# Shaping a nanobody interface for a PTS IIA subunit

The target was the lactose/cellobiose-specific IIA subunit of the phosphotransferase system (PTS) from Bacilli: MEIIVADQIIMGLILNAGDAKQHVYQALSYAKEGDFTSSEGEIAKADAALLEAHNLQTQFLAQEASGTKTEITALFVHSQDHLMTSITEINLIKEMIDLRKELSAKQ

The starting nanobody was: QLQLVESGGGLVQAGGSLRLSCTASGSADRMGWFRQGPGKEREFVASIVTGNGKTYYVDSVKGRFTISRDNAKNTLYLQMNSLKSEDTAVYYCAALVKYGYRLPDHWGKGTRVTVSS

The predicted pose of the binder on its target:
Amino acid sequence: MEIIVADQIIMGLILNAGDAKQHVYQALSYAKEGDFTSSEGEIAKADAALLEAHNLQTQFLAQEASGTKTEITALFVHSQDHLMTSITEINLIKEMIDLRKELSAKQ
Amino acid sequence: QLQLVESGGGLVQAGGSLRLSCTASGSADRMGWFRQGPGKEREFVASIVTGNGKTYYVDSVKGRFTISRDNAKNTLYLQMNSLKSEDTAVYYCAALVKYGYRLPDHWGKGTRVTVSS
Repeated sequence: MEIIVADQIIMGLILNAGDAKQHVYQALSYAKEGDFTSSEGEIAKADAALLEAHNLQTQFLAQEASGTKTEITALFVHSQDHLMTSITEINLIKEMIDLRKELSAKQ
Repeated sequence: QLQLVESGGGLVQAGGSLRLSCTASGSADRMGWFRQGPGKEREFVASIVTGNGKTYYVDSVKGRFTISRDNAKNTLYLQMNSLKSEDTAVYYCAALVKYGYRLPDHWGKGTRVTVSS
């Protein structure tokens, strides 16, 4: 198992969460124009970025469980809350996209 | 919005050296390099904390790559020595800005490094 340095987690989680948010907002932009096919494509890219962040988090948890300690810093905590708030934001945007799709189909 | 522009990629023979550069349009708390090889996922390479200069490296590049920053030019460097074919990748500059409310952190568009045997 490859050793994960703390900055790898910090940068990896924040950057991938940012990527995911950029894609989901692009998906919302397409949905506003009625282009739900392009919207779904951007959602898939957002999900891929979140999976990368999740994989990093899983690898870190496995490393800690094996006895390798990582110092908890304010920035480390921020990387966790940034990911969690980003996931919530993305799920809400997905619901907004679903609503627009449903409304478009009714009119 | 923070902009990152990479340069310095190219074709180099194994054992050779390259220096990558990344110019940032604004300040960042932390900057680093990631790379994506053919058919692989993007991976962390190295980072530097702008305030105190502390550096981090993935094990596979320790002793061969050196990350540094020129504060006057707002430019990040990656000196790559003793290059191997497995270092072939698109190298991305990345930056984390301050704990801001809304600004997403950024990637550059990447610069290609090809190491021939």

Numbering runs sequentially along each chain, without an antibody scheme. All structures and binding effects were computed, not measured.

The site was largely helical. Target M11, I14, L15 and L75 offered a hydrophobic surface, while target D7 and D19 formed salt bridges with binder R30 and R42, respectively. Each design added binder substitutions to the best so far, called the parent sequence.

## Target D7 and the binder's CDR3 loop

Design 1 combined R30→T and Y56→R. Besides its salt bridge, R30 had rested against target M11 and L75, while Y56 had covered target V5 and D7. The pair was expected to weaken binding. No reliable pose emerged, perhaps because both substitutions disturbed the surroundings of D7.

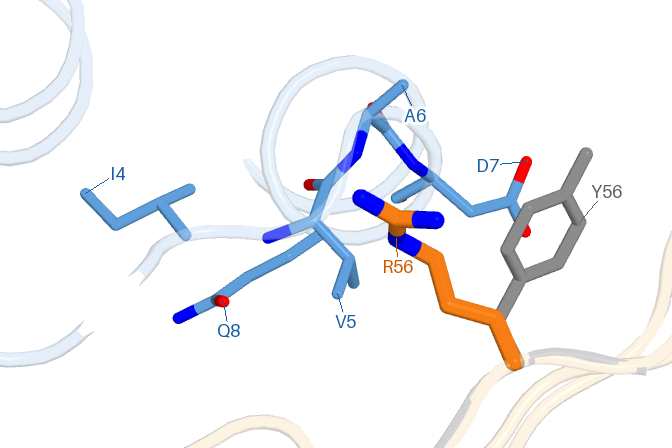
Y56→R is overlaid on the parent's pose near target V5 and D7, with the old side chain gray, the new one orange and target residues blue. Throughout, dashed lines are the polar contacts of just the one model drawn; a bond that most other predictions lack is treated as absent in the text.

Design 2 combined Y99→F and D105→G. Y99 had touched target L75 and H78, hydrogen-bonding to the L75 backbone, and D105 had grazed target I14, L15 and Q22. The takeaway was that predicted binding improved greatly, and this became the parent sequence. F99 held no steady contact and G105 only brushed I14 and L15, but binder V58 now met target E2, and binder L103 met L75. Removing a charge beside hydrophobic residues may have let the loop resettle, though neither substitution was tested alone.

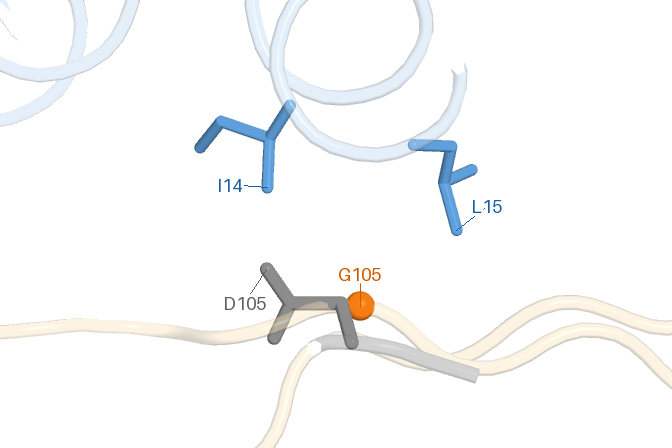
D105→G is shown beside target I14 and L15.

Design 3 combined S47→H and R102→Q. S47 had hydrogen-bonded to target D7, and R102 had sat near the like charge of target K21. These substitutions probably impaired binding severely. The pose was uncertain, but histidine may have been too bulky to replace serine.

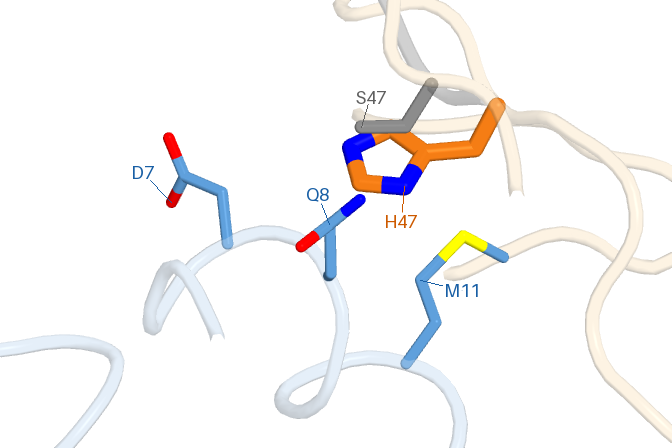
S47→H is shown near target D7, Q8 and M11.

## Around target M11 and L75

Design 4 paired R30→N with L96→F. R30 had contacted target D7 and M11, and L96 had lain against target M11 and I14. This was expected to weaken binding greatly. The nanobody could not be placed reliably. Asparagine cannot form a salt bridge, and phenylalanine may have crowded the helix.

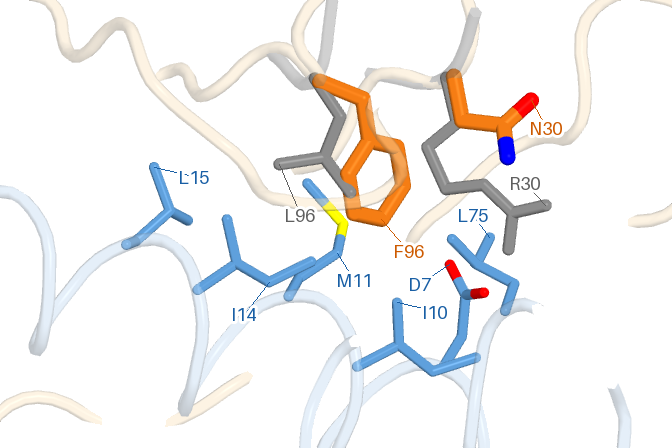
R30→N and L96→F are overlaid on the parent's pose near target D7, M11 and I14.

Design 5 paired A95→E with Y101→F. A95 had grazed target M11 and L15, and Y101 target H78. The takeaway was a sharp deterioration in predicted binding. No dependable contacts explained it, though a charge beside hydrophobic residues was a plausible cost.

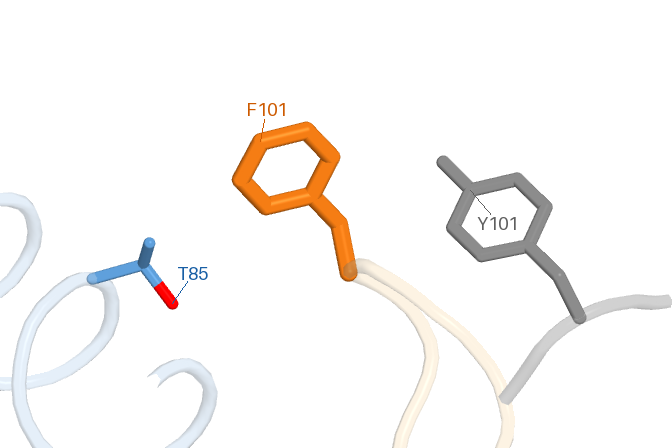
Y101→F is overlaid on the parent's pose near target T85.

Design 6 paired R30→L with L103→V. R30 had bridged to target D7, and L103 had leaned on target L75. Binding probably became much weaker. With the pose unresolved, the lost charge and the shorter reach of valine were both possible causes.

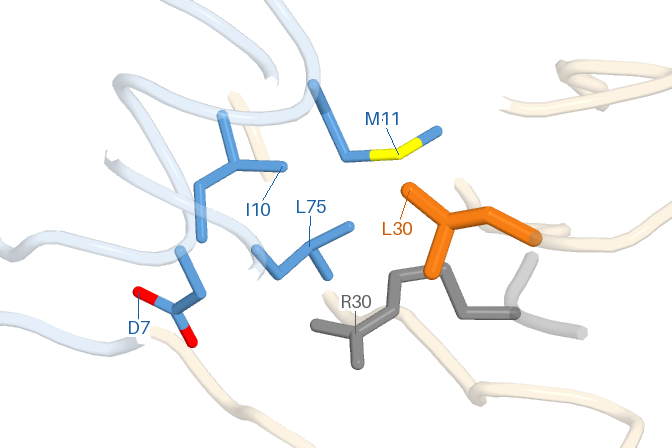
R30→L is shown with target D7, I10, M11 and L75.

Design 7 carried Y56→R and G105→M. Y56 had covered target V5 and D7, and G105 had skimmed target I14 and L15. The pair was expected to weaken binding markedly. As in design 1, no clear pose formed, suggesting that arginine replaced the aromatic ring poorly despite the nearby acid. Methionine may also have contributed.

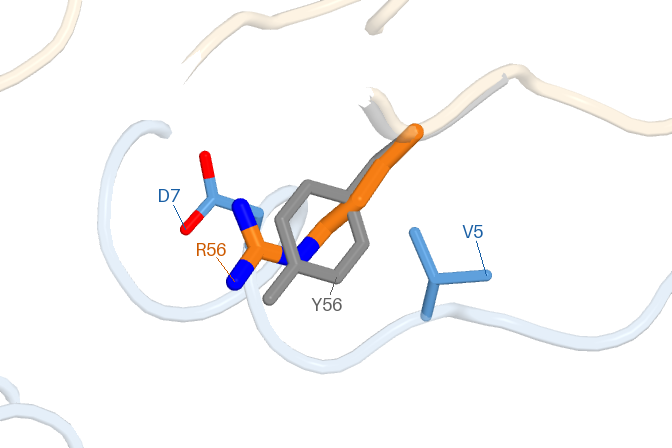
Y56→R is overlaid on the parent's pose beside target V5 and D7.

Design 8 carried M31→V and S47→Y. Binder M31 had scarcely reached target M11, whereas S47 had hydrogen-bonded to target D7. In short, modelled binding deteriorated greatly. Placement was again uncertain, consistent with a ring being too large at position 47.

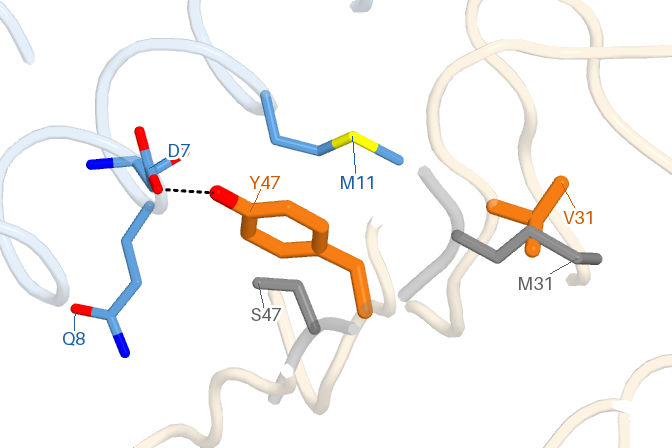
S47→Y and M31→V are shown near target D7, Q8 and M11.

## CDR3 along target I14 and L15

Design 9 introduced G105→M and H106→W. Both original residues had lightly touched target L15, and G105 also I14. The substitutions probably impaired binding badly. No trustworthy pose resulted, possibly because this end of the loop lacked room for the added bulk.

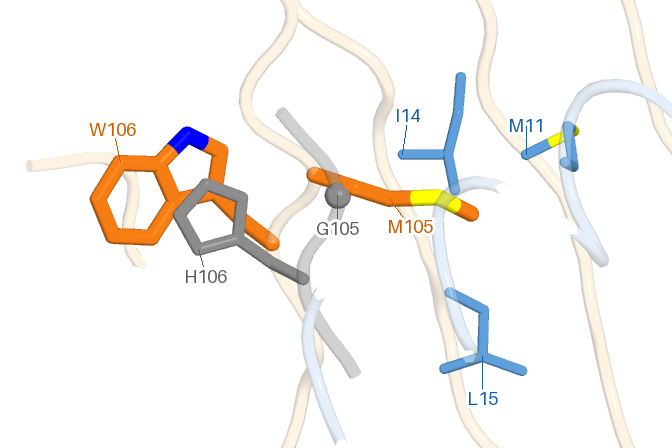
G105→M and H106→W are shown with target M11, I14 and L15.

Design 10 introduced M31→I and R102→L. Binder M31 had grazed target M11, and R102 had neighboured target K21. This was expected to weaken binding greatly, and the uncertain pose offered no explanation. As in design 3, removing an apparent charge repulsion did not ensure a predicted gain.

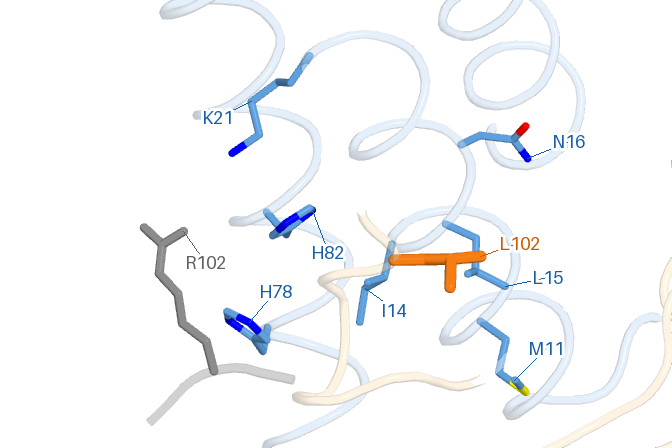
R102→L is overlaid on the parent's pose near target I14, K21, H78 and H82.

Design 11 introduced P104→V and G105→H. P104 had brushed target I14, and G105 both I14 and L15. The takeaway was that predicted binding deteriorated. V104 made no lasting contact, while H105 lay against target L15, G18, D19 and Q22 and hydrogen-bonded to D19. These added contacts did not explain the decline, which may have reflected the loss of glycine's backbone freedom.

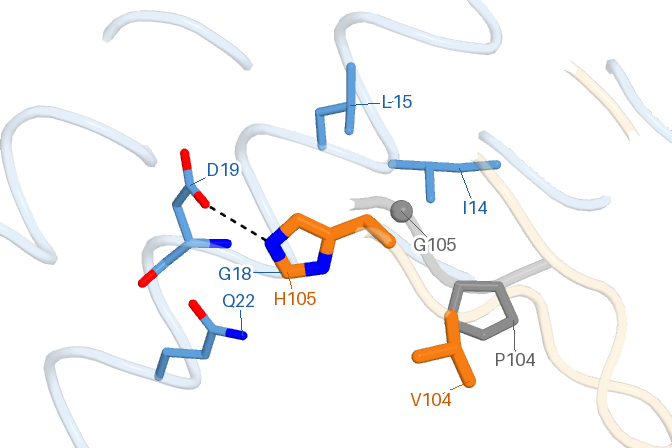
G105→H and P104→V are shown with target I14, L15, G18, D19 and Q22.

Design 12 combined R30→G and L103→F. R30 had engaged target D7 and M11, and L103 target L75. Binding probably suffered heavily. The nanobody found no convincing position. Glycine removed the side chain behind the salt bridge, so phenylalanine could not be judged separately.

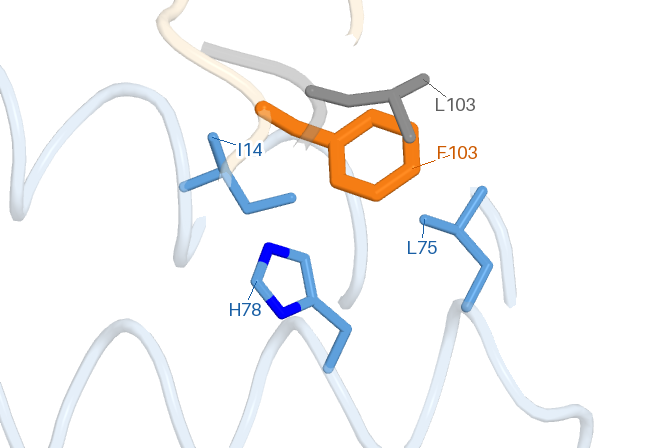
L103→F is overlaid on the parent's pose near target I14, L75 and H78.

Design 13 combined L96→I and P104→D. L96 had rested on target M11 and I14, and P104 had grazed I14. The pair was expected to improve binding and was carried into the parent sequence. I96 kept those contacts and reached target L15, while D104 still only brushed I14. Binder L103 gained packing against target I14, H78 and H82. Either substitution may have seated the loop more snugly.

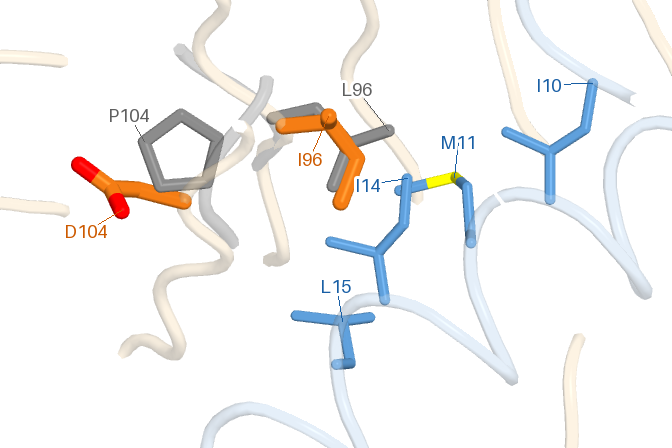
L96→I and P104→D are shown with target I10, M11, I14 and L15.

## From target M11 across to H78

Design 14 paired G32→R with D104→M. G32 had only just reached target M11, and D104 target I14. The upshot was far poorer predicted binding. No reliable pose emerged, perhaps because arginine could not fit where glycine had been.

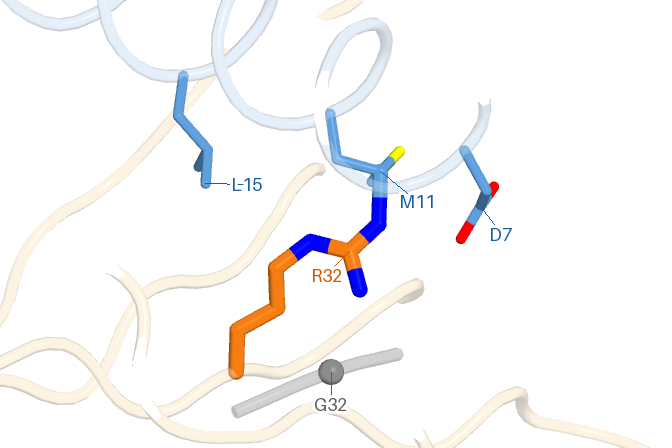
G32→R is shown near target D7, M11 and L15.

Design 15 paired Y101→I with G105→V. The Y101 backbone had hydrogen-bonded to target H78, and G105 had skimmed target I14 and L15. These substitutions probably impaired binding severely. I101 kept the backbone bond and V105 pressed against target I14, L15 and G18, but binder L103 lost target L75. Valine may have wedged the loop out of position.

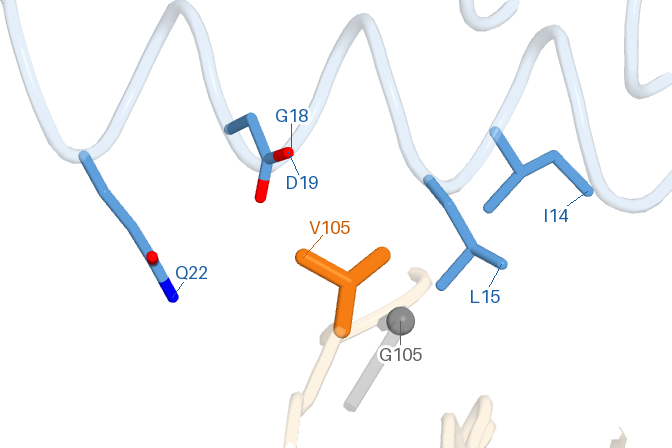
G105→V is shown beside target I14, L15 and G18.

Design 16 paired R30→I with Y101→L. R30 had bridged to target D7 and touched M11 and L75, and the Y101 backbone had bonded to target H78. This was expected to weaken binding. L101 preserved that bond, and I30 kept the packing and added target I10. However, the salt bridge disappeared, as did a backbone hydrogen bond from binder D59 to target E2. Extra hydrophobic contact apparently did not repay those losses.

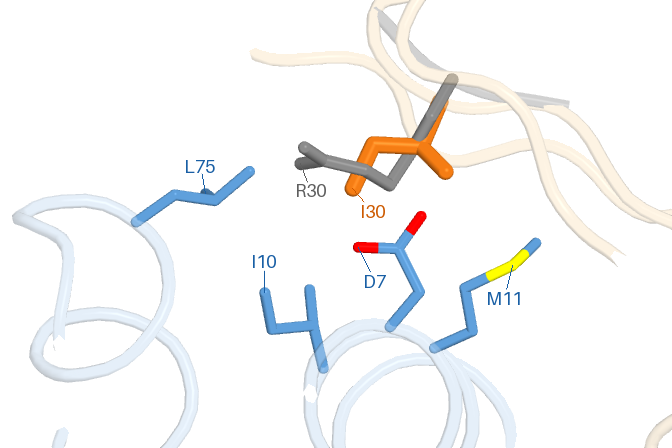
R30→I is shown with target D7, I10, M11 and L75.

## The whole interface

Design 13 was the best overall, carrying L96→I, Y99→F, P104→D and D105→G: QLQLVESGGGLVQAGGSLRLSCTASGSADRMGWFRQGPGKEREFVASIVTGNGKTYYVDSVKGRFTISRDNAKNTLYLQMNSLKSEDTAVYYCAAIVKFGYRLDGHWGKGTRVTVSS

Its predicted binding was far better than that of the start, and its interface was modelled with moderate confidence.

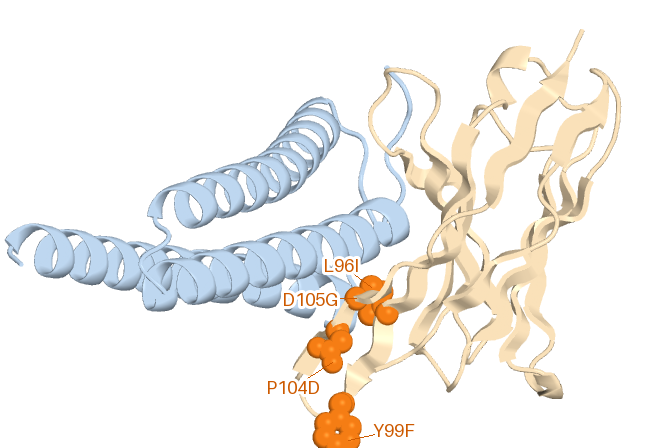
The final complex shows the target in pale blue and the binder in pale orange, with side chains that differ from the start as orange spheres.

Because substitutions came in pairs, preferences at single positions remained inferences. The predictions favored a hydrophobic core, with binder F34 and I96 covering the target's M11, I14 and L15 patch and binder L103 reaching target I14, L75, H78 and H82. Binder W107, never varied, touched target L15 and hydrogen-bonded to D19.

Around target D7, they favored a binder with a positively charged arginine at 30, a small hydrogen-bonding serine at 47 and an aromatic tyrosine at 56. Glycine was preferred at 105, even over side chains that touched more of the target. The changes they disfavored were giving up the D7 salt bridge, adding bulk at binder positions 47 or 105, and placing a charge at 32 or 95 beside the hydrophobic patch.